# A nanobody against an ECF sigma-70 factor

The target is an RNA polymerase sigma-70 factor (ECF subfamily) from Sphaerisporangium.

Target sequence: MTSDESSVRPSVDWTPRDAGRPPDTRLAAMRAGFLALFEDEYHKVARFVMVNGAGREEALDATQAAFAEAWLLIQRRPEQWEAVRDPRAWIRTIALRTYRRPPDRRREPPTVLRSGPDETAWSGQDPGELTAQTLHVLQALRRLPPDVRTAMAFHIDGFRPVDIAVELGVTDQQARDLLKKGRRILTREADVIMARRGTDERRP

Starting nanobody, numbered sequentially along the chain: QVQLQESGGGLVQAGGSLRLSCAVSGINVGYYDMYWYRQAPGKQRELVAIIVNYGFTEYADSAKGRFTISRDNTKNTVYLQMDNLKPEDTAVYYCNAKRLFSNYWGQGTQVTVSS

The predicted pose of the binder on its target:
């Protein structure tokens, strides 16, 4: 009886059979890549969750939980982490799920992840320090319909429509339509420009 | 035009095995979190097994150790292998696909376990 999963590797559930762990050097490289991802993306993921309606503390909690999930995946099932198509998208999706349905069973992050990678950049210059103009942009984004808002939040972070479609569970055309709708709504309001689209050329 | 179609149900004696299939069209199962639920007569629908789009699996206590969820991306199909079946496993089994803004259901397949 074949219980082997050798024919379907990256997207198949991990089975308890001898799936093989990566060599020690590959695992070390994977951990170093994770720490770089954590440092590069932590604050962007928190901002992404805030765009989607979270307060600052909720966004930080959800972000920490998402990175804790990734860290635990690397420790327990590193082959599954290697199969993640886009870790930047994965982290955002996990964080948003956590924010929407924070489970009581959420694991506490390891000590190394309990504070952000650069607390000076976040705690001293986080969104709470930013101008009222930045808050107005966030408020405008939050008024978008939920699916449009999430699509726009991914777009701000540089994701292409095809990648956005995967995360939302919609077609490529639907993702493009969501982005068109978001741009149209924000243009109609005239005074709101997504923070990523650039500086406010109109007086603040 | 997303469709999930379950098959492989039927009548089986206690201690036997069945493999359910959920053939999916209109979406790529590799990008979705896939679920099996079941509903016995007169009872509420309950979760049986989960496979998330990155390969983690989780099982209800009643299924753990006897049931295995798996996925074949080349056939765009999700499976539930059910071993050591018991009469209390008798139910309609449903396949379900979820993502951030989507939630699709199949129509179900009947599993009947006789004593």

Every structure and outcome here is a model's prediction, and none comes from an experiment.

## The loops facing R97, Q80 and G169

Trial 1 makes two mutations in the nanobody, D to L at position 33 and R to D at position 99. D33 forms a salt bridge with target R97, and R99 forms one with target E167 while hydrogen-bonding to the nearby backbone. Predicted binding drops sharply, and the variant cannot be placed reliably. Both salt bridges are sacrificed, so either mutation could be responsible.

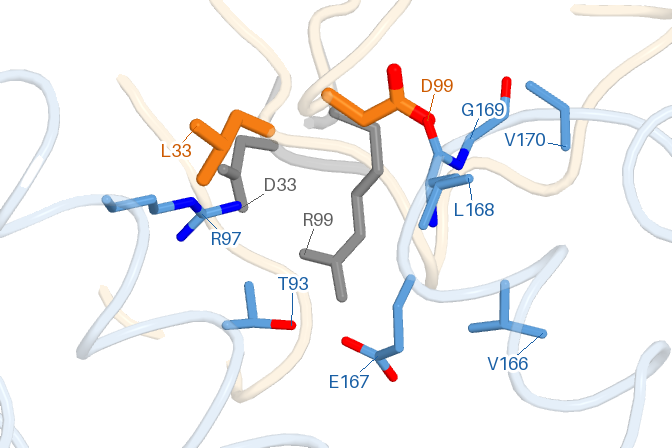
D to L at position 33 and R to D at position 99 on the earlier pose, with old side chains gray, new ones orange and target residues, including R97 and E167, blue. Throughout, dashed lines are the polar contacts of just the one model drawn; the description keeps to bonds found in a majority of the models.

Trial 2 changes G to S at position 55, where the CDR2 glycine grazes target Q80. The variant's modelled grip is about as strong as the starting design's. Serine hydrogen-bonds to Q80 and the pose shifts, but with no net benefit the starting design remains the current lead.

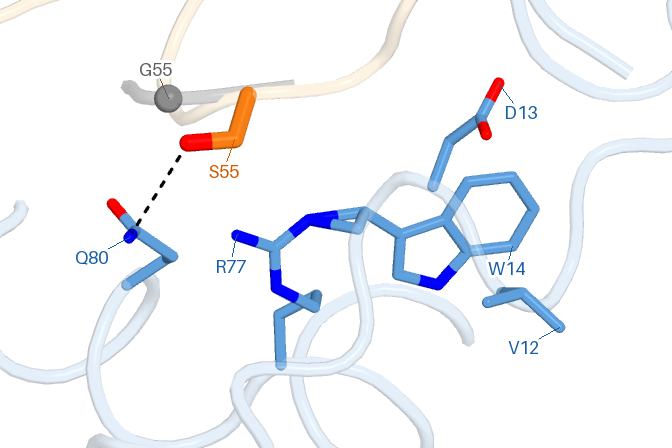
G to S at position 55, with target R77 and Q80.

Trial 3 changes S to T at position 102. This CDR3 serine lies against target G169 and hydrogen-bonds to its backbone. The mutant should bind less avidly than the current lead. No dependable pose emerges; perhaps the extra methyl fits poorly so close to the target's backbone.

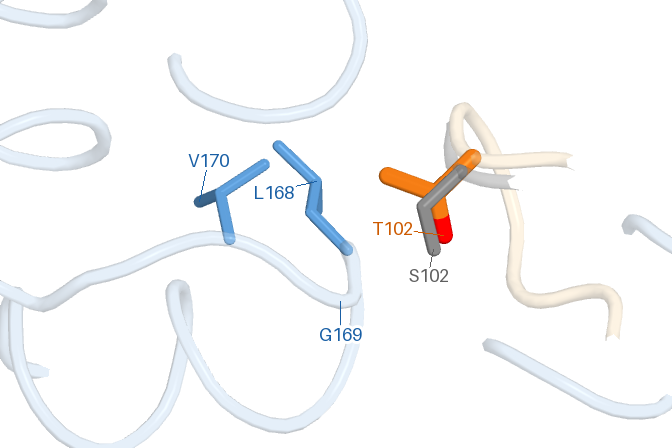
S to T at position 102, with target L168, G169 and V170.

## CDR2 at R77 and CDR3 at L168

Trial 4 changes T to E at position 57, where threonine makes no lasting contact. With glutamate in place, predicted binding is far stronger, and this becomes the current lead. E57 forms a salt bridge with target R77, and the pose shifts so that binder N53 and Y54 hydrogen-bond through their backbones to target W90. The charge pair probably anchors CDR2 on this arginine-rich surface.

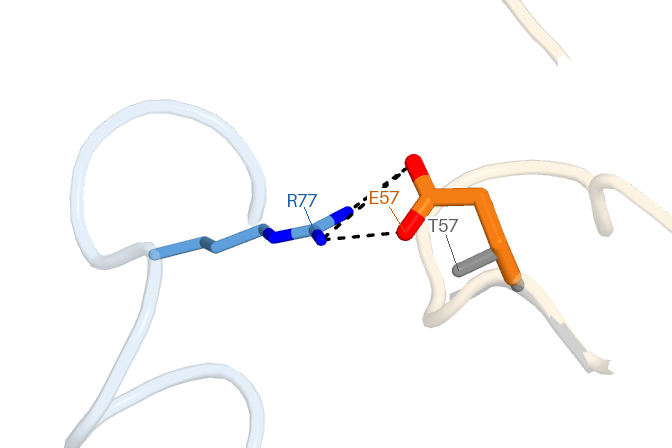
T to E at position 57, with target R77 and the old binder laid onto the new pose.

Trial 5 changes F to A at position 101. The phenylalanine rests against target P146, D147, T150 and L168. Computed binding moves upward, and the mutation is kept. Alanine retains the contacts with D147 and L168, including a main-chain hydrogen bond to L168, while binder Y32 and S102 gain bonds to the target's L168–G169 backbone. Removing the ring may let the loop settle closer.

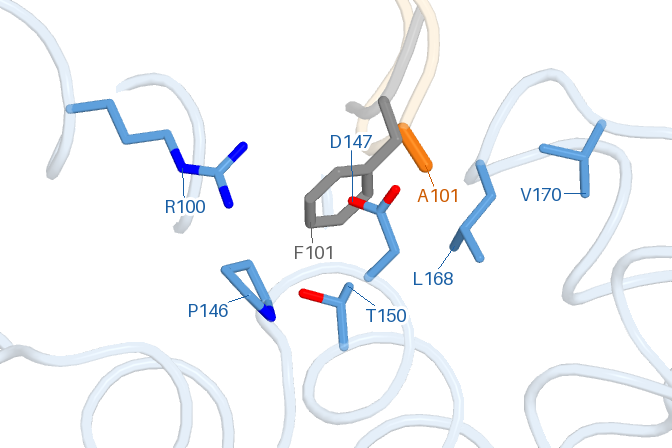
F to A at position 101, with target P146, D147, T150 and L168.

Trial 6 changes G to K at position 55, whose backbone now hydrogen-bonds to target R77 and Q80. The variant's predicted hold is weaker than the current lead's. Lysine touches target I94 and pairs with E69, but also approaches target R97 and R107, whose repulsion plausibly outweighs the new salt bridge.

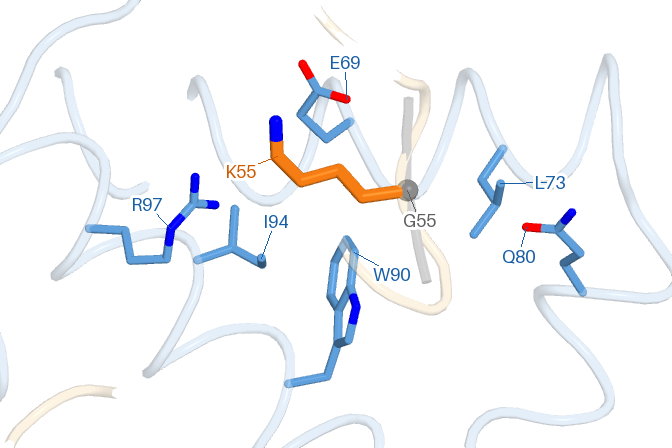
G to K at position 55, with target E69, I94 and R97.

Trial 7 combines G to Q at position 55 with L to N at position 100. The glycine bonds to target R77 and Q80, and the leucine nestles among target T93, L96, F154, E167 and L168. This mutant should bind far less avidly. Its placement is uncertain. A polar amide in that largely hydrophobic pocket is a likely cost, though glutamine may contribute.

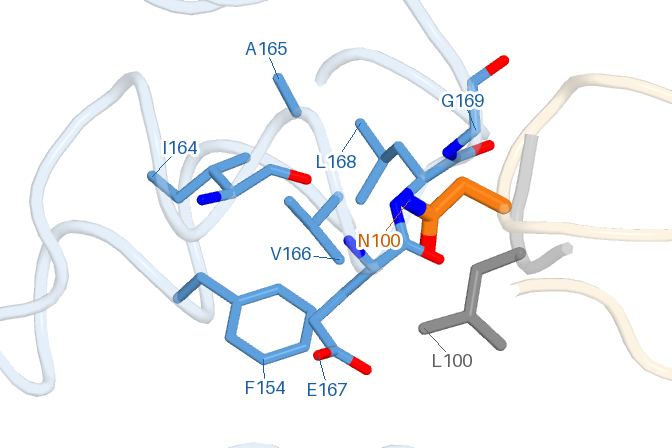
L to N at position 100 on the earlier pose, with target F154, E167 and L168.

Trial 8 changes E to P at position 57 and A to M at position 101, the residues meeting target R77 and D147/L168 respectively. With both in place, modelled binding is much weaker. Methionine reaches target V170 and L178, but proline only brushes R77, and binder G55, L100 and S102 each lose a backbone hydrogen bond. The added packing apparently cannot cover these losses.

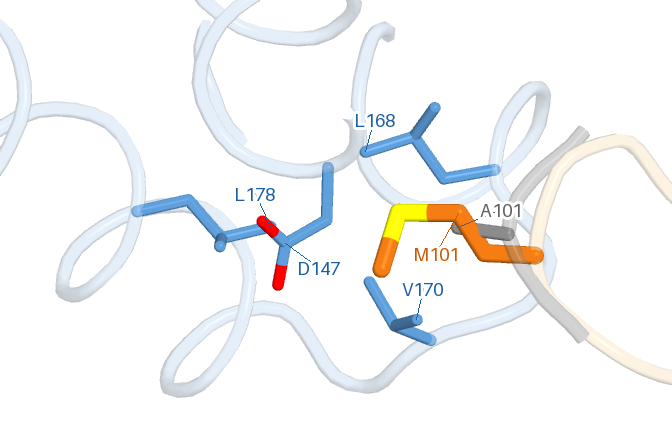
A to M at position 101, with target D147, L168, V170 and L178.

## CDR1 and the CDR2 turn

Trial 9 changes D to L at position 33 alone. In the current lead, the aspartate only skims target R97. Predicted binding falls steeply, leaving no trustworthy pose. So faint a contact does not explain the loss; the aspartate may offset nearby positive charge or support the loop's shape.

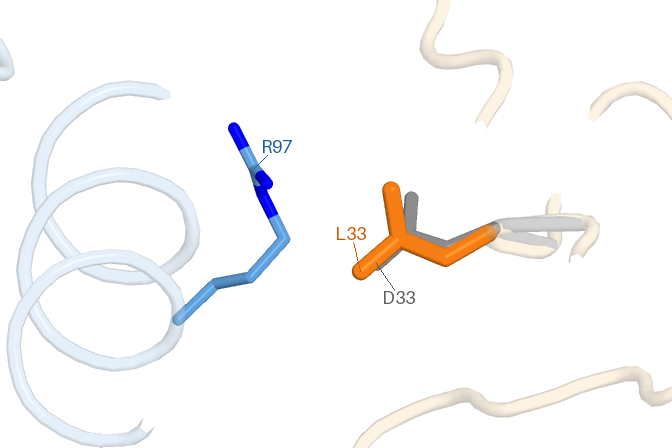
D to L at position 33 on the earlier pose, with target R97.

Trial 10 changes Y to R at position 54 and F to W at position 56. Y54 lies against target Q80, A83, V84 and W90, and F56 against target L72, L73, R76, R77 and R107. The variant's computed attachment is far weaker than the current lead's. It finds no convincing position. Extra positive charge near the arginines, the bulkier ring, or both could be at fault.

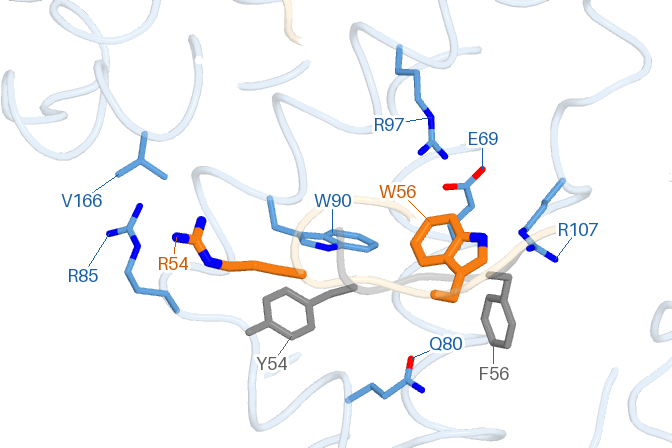
Y to R at position 54 and F to W at position 56, with target Q80, W90, R97 and R107.

Trial 11 pairs Y to F at position 32 with G to S at position 55. Y32 hydrogen-bonds to target G169, and G55 to target R77 and Q80. The mutant should bind more avidly, and it becomes the current lead. F32 rests on G169, S55 hydrogen-bonds to target E69, and binder Y54 stops packing against target W90. Serine made no real difference earlier, but in another pose, so neither mutation can take sole credit.

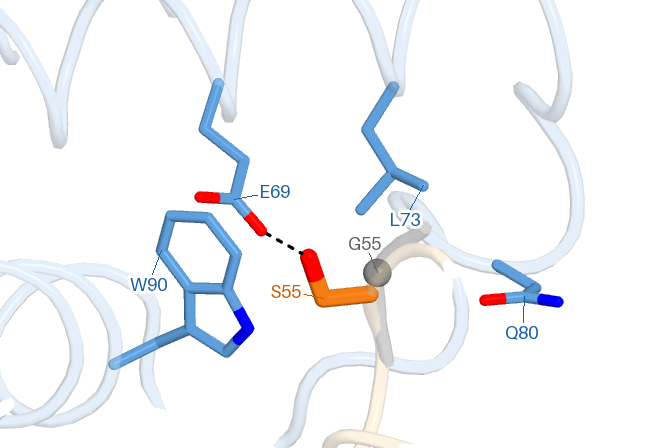
G to S at position 55, with target E69, L73, Q80 and W90.

Trial 12 changes Y to S at position 31 and E to P at position 57. Y31 hardly reaches target V166, whereas E57 pairs with target R77. With these in place, predicted binding is weaker than for the current lead. S31 has no persistent partner and P57 just grazes target R107. The lost salt bridge is the likelier cause.

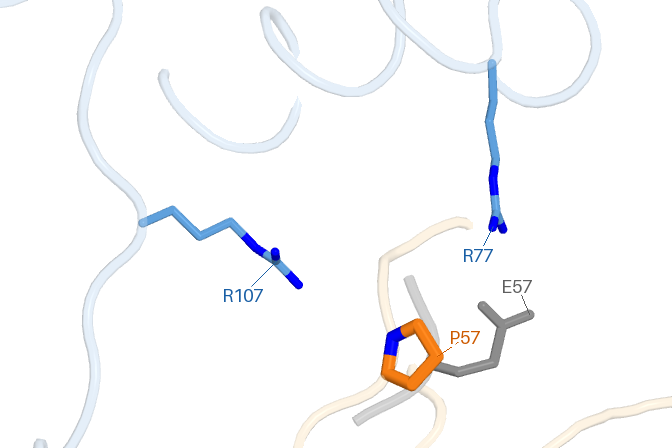
E to P at position 57, with target R77 and R107.

Trial 13 changes S to G at both positions 55 and 102, whose serines hydrogen-bond to target E69 and the L168–G169 backbone respectively. Modelled binding goes down. G55 recovers its bonds to target R77 and Q80, while G102 keeps only the main-chain bond to L168. The hydroxyls probably help, though their contributions cannot be separated.

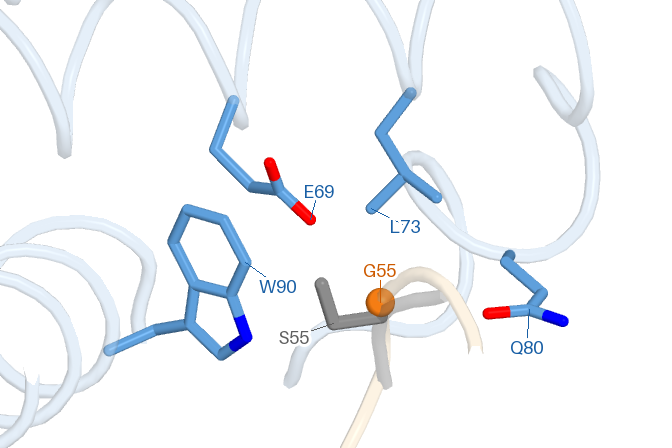
S to G at position 55, with target E69, L73, Q80 and W90.

## The packing surfaces and their edges

Trial 14 changes F to D at position 56, where the ring spreads across target E69, L72, L73, R76 and R77. The variant's predicted grip is far weaker than the current lead's. Aspartate pairs with R76, but the pose shifts, breaking the bridge from binder E57 to R77 and the bond from binder Y54 to target W90. One charge pair seems a poor substitute for broad nonpolar contact.

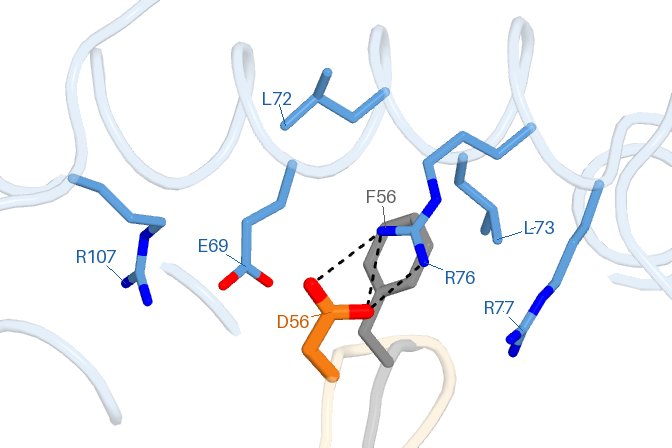
F to D at position 56, with target L72, L73, R76 and R77.

Trial 15 combines E to S at position 57 with S to G at position 102, altering the partners of target R77 and G169. The mutant should bind much less avidly. S57 makes no steady contact, G102 retains only its main-chain bond to target L168, and the shifted pose separates binder S55 from target E69. Loosening CDR2 and CDR3 together probably accounts for the loss.

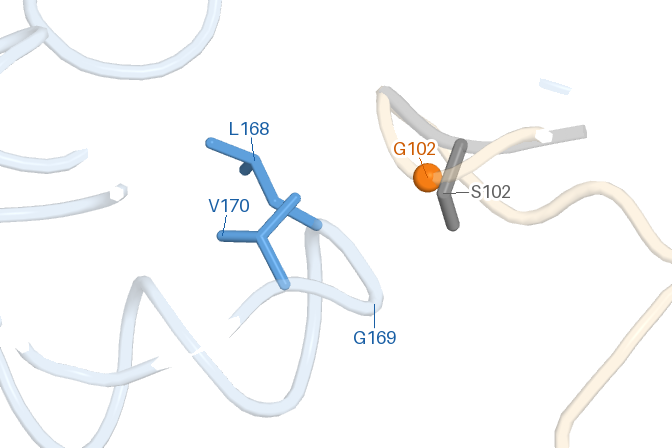
S to G at position 102, with target L168, G169 and V170.

Trial 16 changes L to Y at position 100. Leucine fills the pocket lined by target T93, L96, T150, F154, E167 and L168. With tyrosine in place, computed binding is far weaker. The complex cannot be modelled with confidence, suggesting that the pocket is too small for this ring and its hydroxyl.

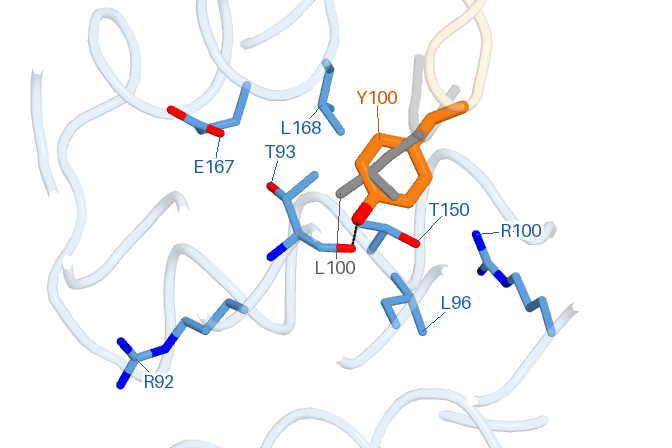
L to Y at position 100, with target T93, L96, T150 and L168.

Trial 17 changes Y to S at position 31 and Y to H at position 54. Y31 brushes target V166, while Y54 contacts target A83 and V84 and bonds through its backbone to W90. Predicted binding rises, and both mutations join the current lead. H54 preserves those interactions and S31 has no regular contact, so the contacts do not explain the gain.

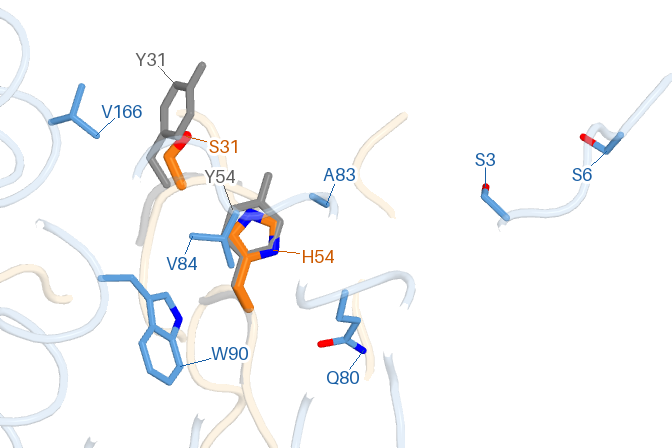
Y to S at position 31 and Y to H at position 54, with target A83, V84, W90 and V166.

Trial 18 changes F to D at position 32, whose ring lies on target G169. The variant's modelled hold is far weaker than the current lead's. No reliable pose remains. A carboxylate probably cannot replace a flat ring against exposed backbone.

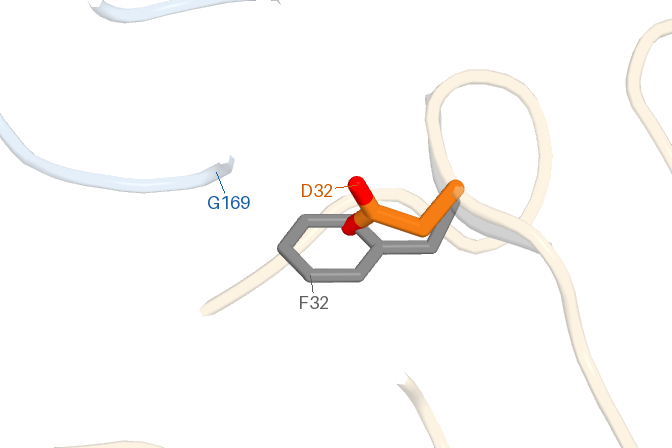
F to D at position 32 on the earlier pose, with target G169.

## What the target wants from a binder

The best design overall comes from trial 17. It carries S31, F32, H54, S55, E57 and A101, has a confidently modelled interface, and is predicted to bind far better than the starting nanobody.

Final sequence: QVQLQESGGGLVQAGGSLRLSCAVSGINVGSFDMYWYRQAPGKQRELVAIIVNHSFEEYADSAKGRFTISRDNTKNTVYLQMDNLKPEDTAVYYCNAKRLASNYWGQGTQVTVSS

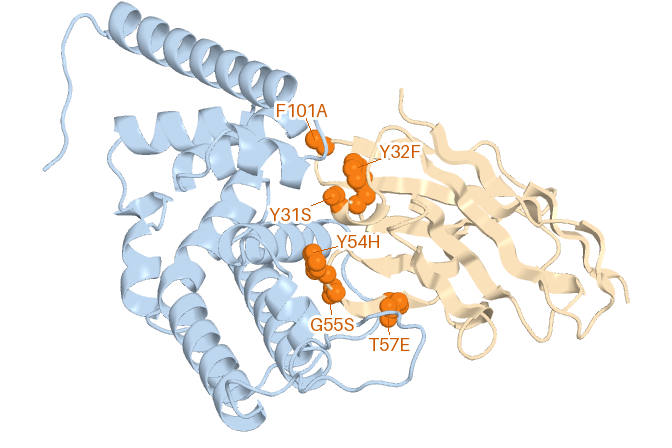
The final complex, with the target pale blue, the binder pale orange and side chains that differ from the start as orange spheres.

In CDR2, the predictions favor glutamate at 57 to pair with target R77, and phenylalanine at 56 across the L72–R77 stretch. They also favor a ring at 54 beside target A83 and V84, and a small residue such as serine at 55 near target E69. Binder E58, never varied, adds a salt bridge to target R97.

In CDR3, they favor a close fit along the target's E167–G169 backbone: arginine at 99 to pair with E167, leucine at 100 in the hydrophobic pocket, alanine at 101 and serine at 102. In CDR1, they favor an aromatic ring at 32 and aspartate at 33, while 31 needs no large side chain.

The predictions argue against adding positive charge near the target's arginines, replacing the rings at 32 or 56 with acids, enlarging the residues at 100 to 102, and giving up the charge at 57.